The binder covered a patch of strands and loops on a bacterial DUF2442 domain-containing protein, along with the start of a helix and a loop near the target's N-terminus. Nothing here was made or assayed, so all structures and binding effects are computed.

Target sequence: MSTSTIDTSFHTASKVSLNDVSLTVDLTDGRTISVPLAWFPRLLHGTPTERQNWRLIAGGTGIHWADLDEDISVENLLSGKSSGESQSSLQKWLALRTSTSPRE

Starting minibinder, 78 residues: MTKKELIKLLKSNGFLNSPDMSIRYAKKDGKPYFILKDKKNYLIIPIKSKEDMKILWDLLSKEQREDFRFIYRKYFKQ

Computed backbone of the complex, before any changes:
Amino acid sequence: MSTSTIDTSFHTASKVSLNDVSLTVDLTDGRTISVPLAWFPRLLHGTPTERQNWRLIAGGTGIHWADLDEDISVENLLSGKSSGESQSSLQKWLALRTSTSPRE
Amino acid sequence: MTKKELIKLLKSNGFLNSPDMSIRYAKKDGKPYFILKDKKNYLIIPIKSKEDMKILWDLLSKEQREDFRFIYRKYFKQ
């Protein structure tokens, strides 16, 4: 046992599932959290393929969507926090998607 | 901390160029820290300044930079 207190007990994700309306995250401790997809506008505006391209980061304390440049914190999900992204930041990101996408 | 000191610390703990290493957050005595972790070991790194963070960033893989950016944005950028 060390002489100083180190707190590394953070909740971690084991599985992420999405549909058109909700984001569902299974935790390593057996709990499941489901939140509205609309809480995370980048996920809401993503295609099914982009939504599926997630990976666990920082030991499962975060979830990263490479195609959307979106990170979601397991701690924030447990605390009931939605996206903190400003409307202007979101609009800039949406504009870049439109100008760089050959299908749109 | 200097780049040479950080490289020596990482090498001596087996974390330099380690593909299985992740970057995580820890509290120690109420203060935030980055930690480096693999399956068996962890290392609390004394990274406090932007210069220290730049030095660490230059040594990270793409995936480790995603860990670092997530933690930095959530716990240190405020």

The binder's first and third strands met the N-terminal loop around target I6, while its third helix lay across the patch from target R55 to N76. Below, residues belong to the binder unless marked as the target's.

## Design 1: E63K

E63, in helix 3, packed against target R55 and hydrogen-bonded to it through the backbone. Lysine was predicted to bind better, and this became the working design. K63 kept the packing, though the hydrogen bond was not seen. The contacts did not explain why a positive charge was favored beside an arginine.

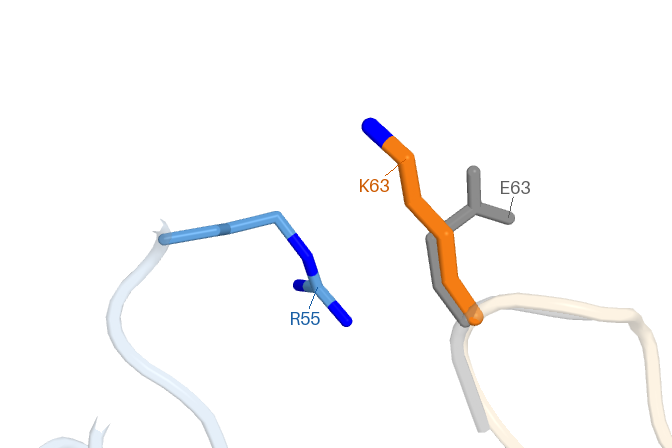
E63K beside target R55, with the old side chain gray, the new one orange and target residues blue. Throughout, dashed lines are the polar contacts of just the one model drawn; a bond that most other predictions lack is treated as absent in the text.

## Design 2: I23L+A26G+K74Y

In strand 1, I23 grazed target A58, and A26 brushed the target's N-terminal loop. K74, in helix 3, packed on target S73 and E75, with a salt bridge to E75 and a hydrogen bond to N76. Computed binding went up, and all three substitutions were kept.

Y74 hydrogen-bonded to the backbone of target D71 and packed on S73 and N76, while L23 and G26 made only light contact. I35 and Y42 gained packing on target I6 and T8, respectively; R24 lost target A58, and Y75 its hydrogen bond to target E75. Tyrosine's broad ring and hydroxyl may have outweighed the lost salt bridge, but its contribution was not isolated.

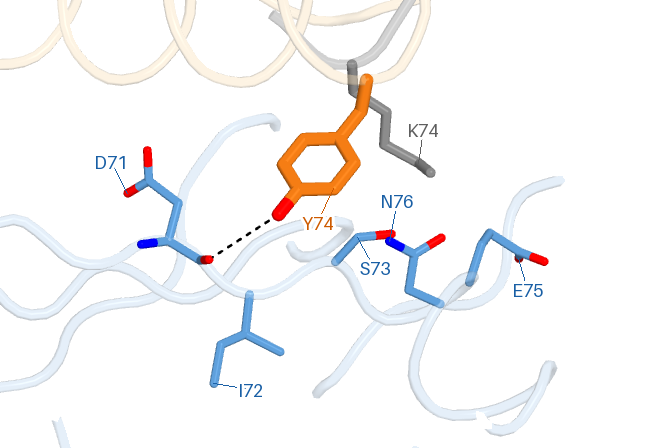
K74Y with target D71, S73, E75 and N76.

## Design 3: L23N+E66L+F70W

L23 lay lightly against target A58. E66 formed a salt bridge with target R55 and a hydrogen bond with H64, and F70 packed among target I57, A58, T61, G62 and S73. The result was a large predicted loss, with no reliable bound arrangement. Leucine cannot make glutamate's polar bonds, and tryptophan may have crowded the phenylalanine's site.

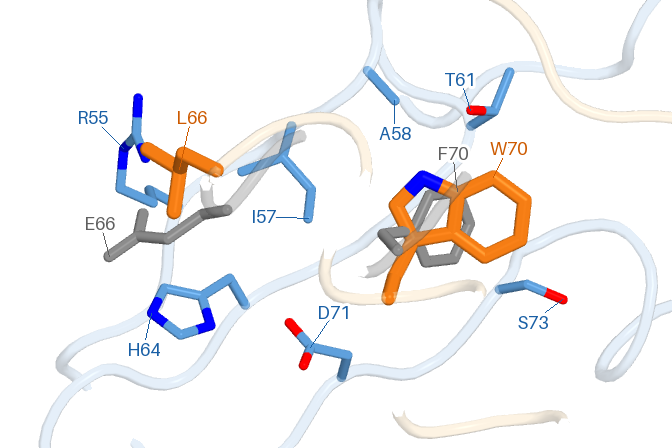
F70W and E66L with target R55, I57, A58, T61, H64 and S73.

## Design 4: K27S+K63Q+Y74A

K27 shared a backbone hydrogen bond with target D7, K63 lay against target R55, and Y74 touched target D71, S73 and N76. This design was predicted to bind far worse, and its placement was uncertain. Removing the tyrosine's ring and hydroxyl was a plausible cause, though either other substitution could have contributed.

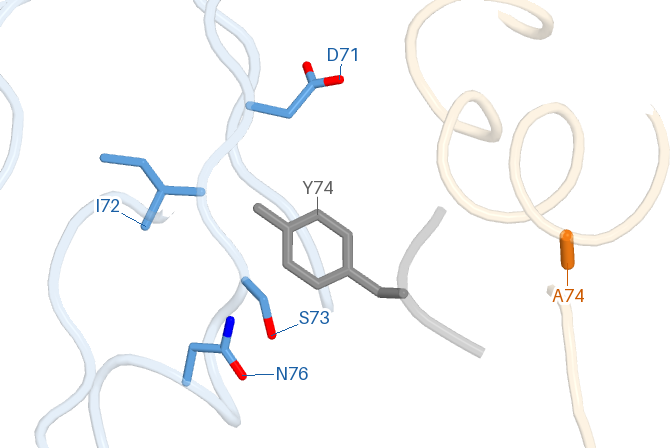
Y74A overlaid on the earlier pose, with target D71, S73 and N76.

## Design 5: I44V

I44, in strand 3, packed on target I6. Valine was predicted to be deleterious and was not kept. V44 still reached target I6, as K28 and Y33 now did too. Being one carbon shorter, it may have fitted less snugly in this setting.

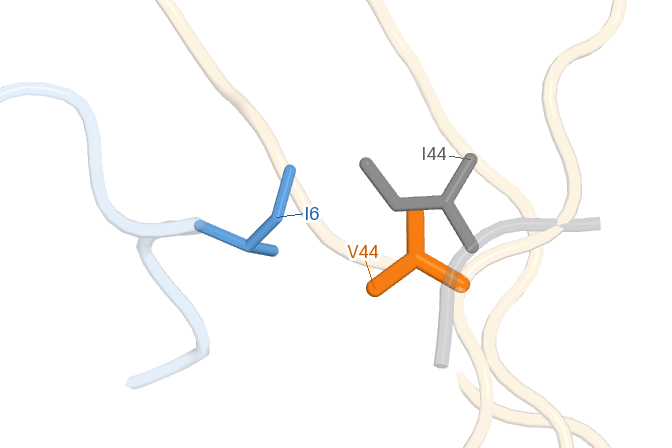
I44V beside target I6.

## Design 6: D38N+I45A+K77L

D38, in strand 2, and the loop residues I45 and K77 had no lasting contact with the target. Together the substitutions gave a predicted gain and entered the working design.

The new residues also stayed off the interface. K28 and Y33 gained packing on target I6, and Y42 left target T8. Any effect was probably indirect, and the added packing was not a sufficient explanation, since it had also appeared in design 5.

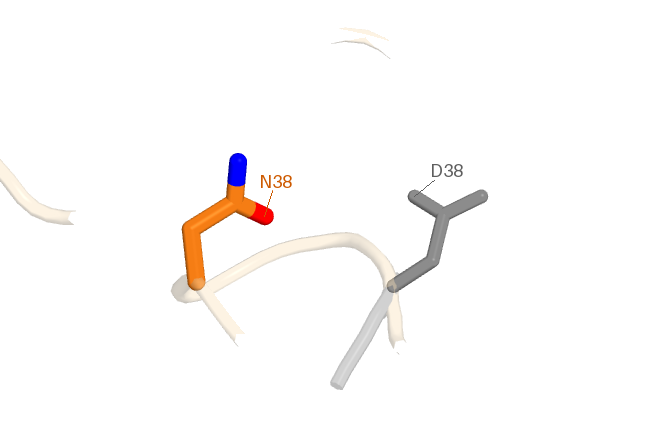
D38N, with the old binder overlaid on the new pose and no target residue near enough to draw.

## Design 7: F34V+Y42H+L56I

F34 in strand 2, Y42 in strand 3 and L56 in helix 2 made no persistent target contacts. Computed binding fell sharply. H42 just grazed target T3, and the other two remained out of contact. The interface offered little explanation; the binder's own packing may have suffered.

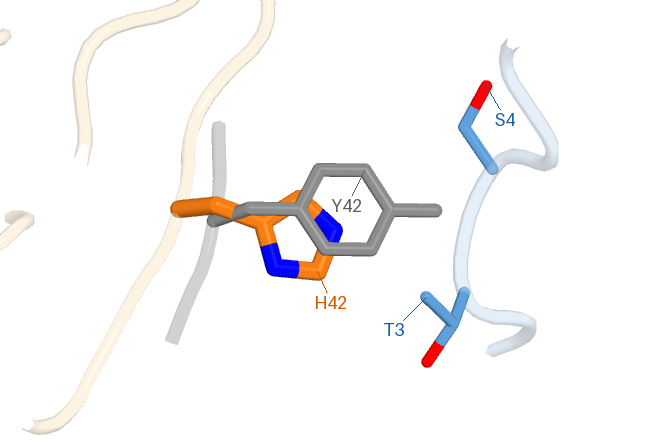
Y42H near target T3 and S4.

## Design 8: Y42H

Y42, which had no stable target contact, was now changed alone. Histidine was predicted to be strongly deleterious, leaving no dependable pose. This substitution could therefore have accounted for design 7. The larger, less polar tyrosine may have supported the strands facing target I6.

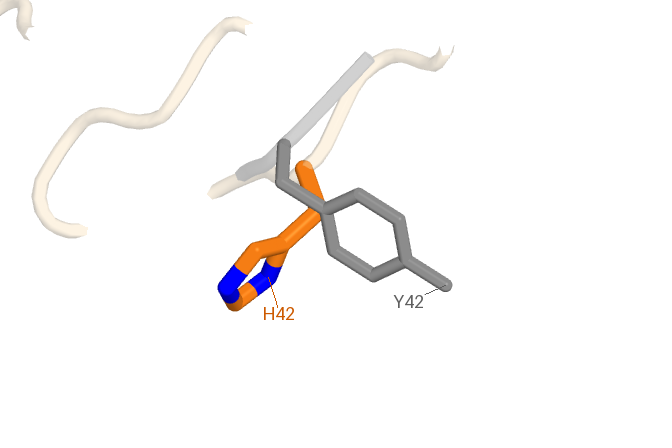
Y42H overlaid on the earlier pose, with no target residue near enough to draw.

## Design 9: Y42H+I44V+D67E

Y42 was off the interface, I44 packed on target I6, and D67, in helix 3, hydrogen-bonded to the backbone of target A58. A large predicted loss followed, and the complex could not be modelled with confidence. Because Y42H alone did this, little could be inferred about its partners.

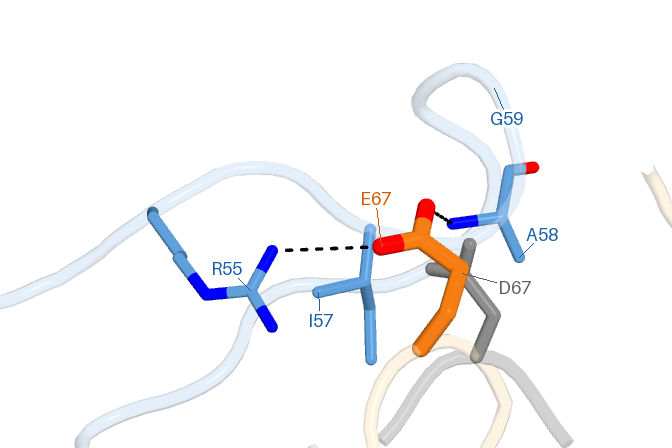
D67E with target R55, I57, A58 and G59.

## Design 10: Y42H+D67E+Y75M

Alongside the same changes at Y42 and D67, methionine replaced Y75, which only skimmed target E75. Predicted binding was again far worse, with no settled position on the target. M75 did not compensate for the other two.

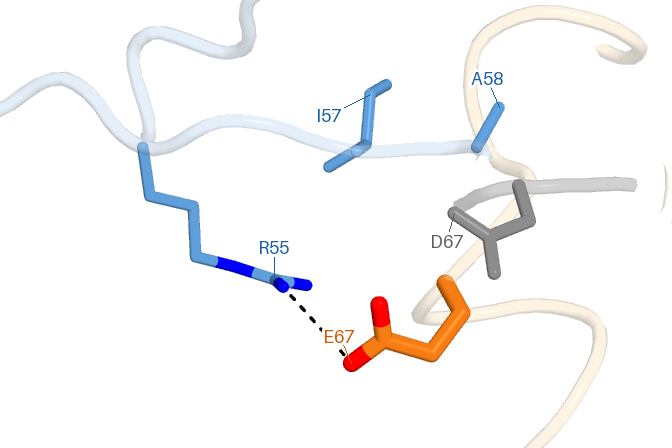
D67E beside target R55, I57 and A58.

## Design 11: Y42H+D67E+F68L

Here the third substitution was at F68, in helix 3, which like Y42 lacked regular target contact; its neighbor D67 bonded to target A58. Computed binding dropped steeply and the pose was unresolved. Y42H once more obscured the other effects.

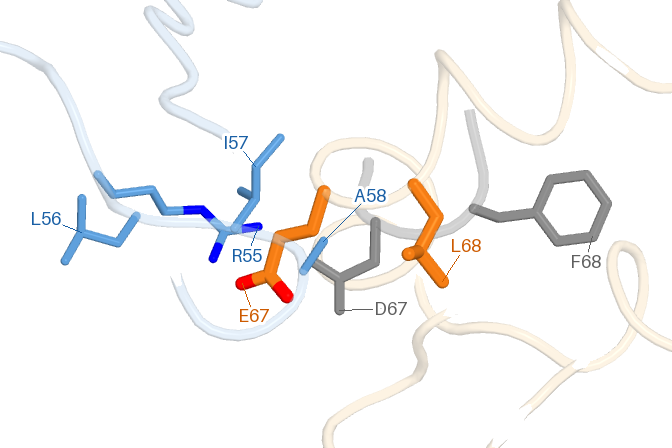
D67E and F68L overlaid on the earlier pose, with target R55 to A58.

## Design 12: I44V

I44 still packed on target I6, now in the background of design 6. This time valine was predicted to be neutral, and isoleucine stayed. V44 retained the contact. With K28 and Y33 already against target I6, the missing carbon may have mattered less.

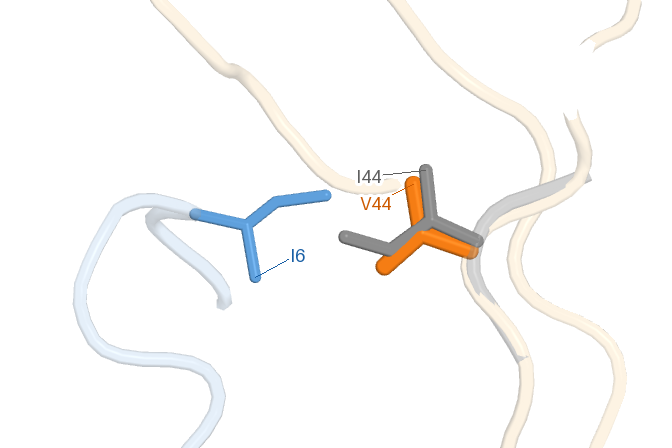
I44V against target I6.

## Design 13: Y25H+K27H+Y74Q

Y25, in strand 1, packed on target F10, K27 paired with the backbone of target D7, and Y74 touched target D71, S73 and N76. The combination was predicted to be highly deleterious and had no trustworthy pose. Replacing both tyrosines with smaller, more polar residues probably weakened packing on both parts of the target.

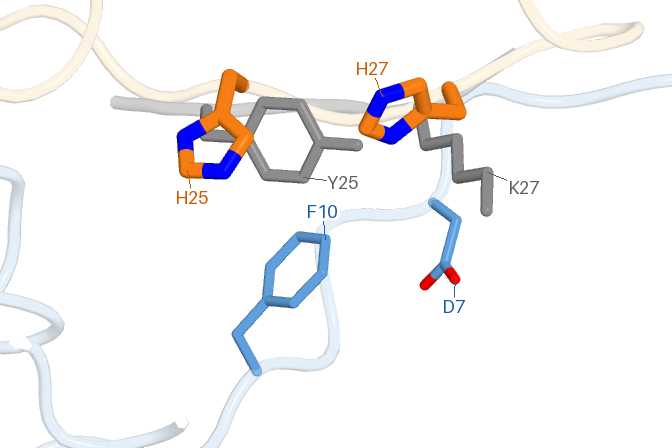
K27H and Y25H overlaid on the earlier pose, with target D7 and F10.

## Design 14: R24F+D29G+K63E

R24 packed on target G59, and the loop residue D29 had no consistent contact. K63 packed on target R55 and bonded to it through the backbone, despite their like charges. The design was predicted to bind much worse, and its position was ambiguous. K63E reversed the favorable change of design 1, but phenylalanine at 24 or a more flexible loop could also have mattered.

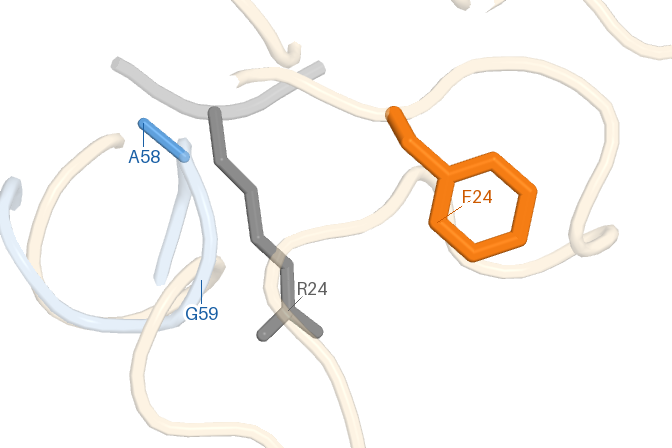
R24F overlaid on the earlier pose, with target A58 and G59.

## Design 15: Y25E+I44L+K63E

Y25, I44 and K63 packed on target F10, I6 and R55, respectively. Changing them brought a large predicted loss, with no credible complex. Charged glutamate is a poor packing partner for phenylalanine, and leucine branches differently from isoleucine, but neither effect was separable from K63E.

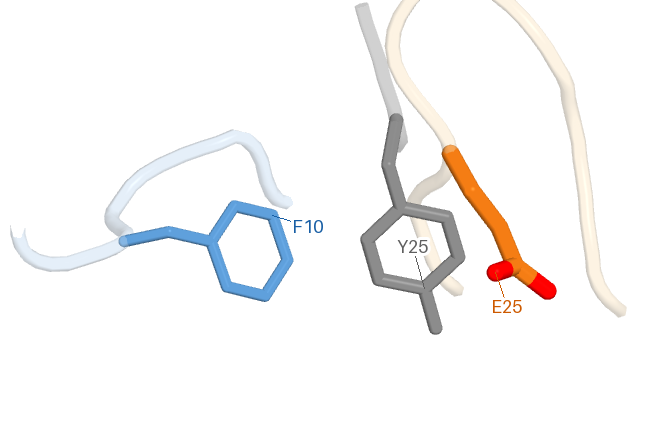
Y25E overlaid on the earlier pose, beside target F10.

## Design 16: D67E

D67, hydrogen-bonded to the backbone of target A58, was changed by itself. Computed binding went down greatly, and no well-defined pose remained. The charge was unchanged, so glutamate's extra carbon probably misplaced the carboxylate.

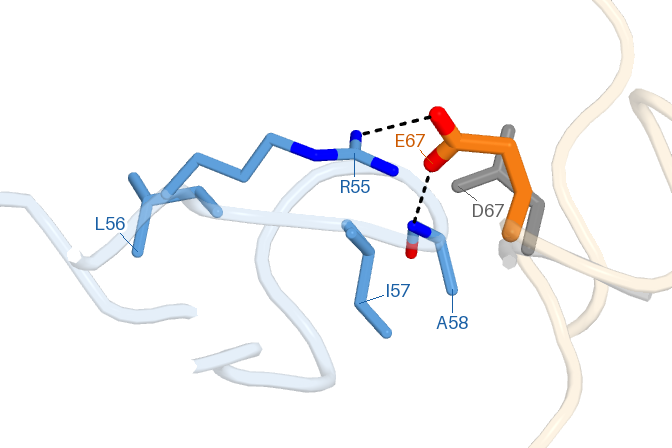
D67E with target R55, L56, I57 and A58.

## Design 17: L23R+Y25K+Y74Q

L23 brushed target A58 and G59, Y25 packed on target F10, and Y74 contacted target D71, S73 and N76. This design was predicted to bind far worse and could not be placed reliably. As in design 13, losing both rings was a likely cause, though the added positive charges may have contributed.

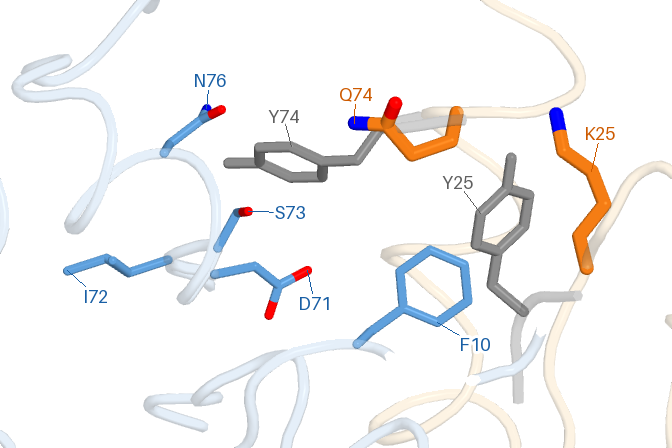
Y74Q and Y25K overlaid on the earlier pose, with target F10, D71, S73 and N76.

## The final design

Design 6 was the best overall, carrying I23L+A26G+D38N+I45A+E63K+K74Y+K77L. It was predicted to bind far better than the start, with a confidently modelled interface.

Final sequence: MTKKELIKLLKSNGFLNSPDMSLRYGKKDGKPYFILKNKKNYLIAPIKSKEDMKILWDLLSKKQREDFRFIYRYYFLQ

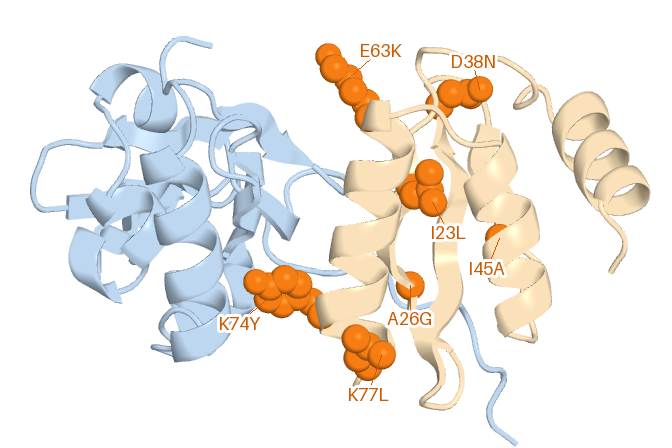
The final complex, with the target pale blue, the binder pale orange and side chains that differ from the start as orange spheres.

## What the predictions favored

At the target's N-terminal loop, the predictions favored K28, Y33, I35 and I44 packed around target I6, a backbone hydrogen bond from K27 to target D7, and an aromatic Y25 against target F10. Isoleucine was the safer choice at 44, where valine was neutral at best.

Along helix 3, they favored lysine over glutamate at 63 and a short aspartate at 67 for the backbone of target A58. F70 packed across the center of the patch, and Y74 offered a ring to target S73 and N76 and a hydrogen bond to the backbone of target D71. E66 formed a salt bridge with target R55, and R69 did so with target D69 and D71, though R69 was never varied.

The clearest substitutions to avoid were D67E and Y42H, each a large predicted loss alone, even though Y42 made no lasting contact in the final complex. Designs that replaced Y25, E66, F70 or Y74 also fared badly, but only in combinations, so the evidence for each of those side chains was weaker.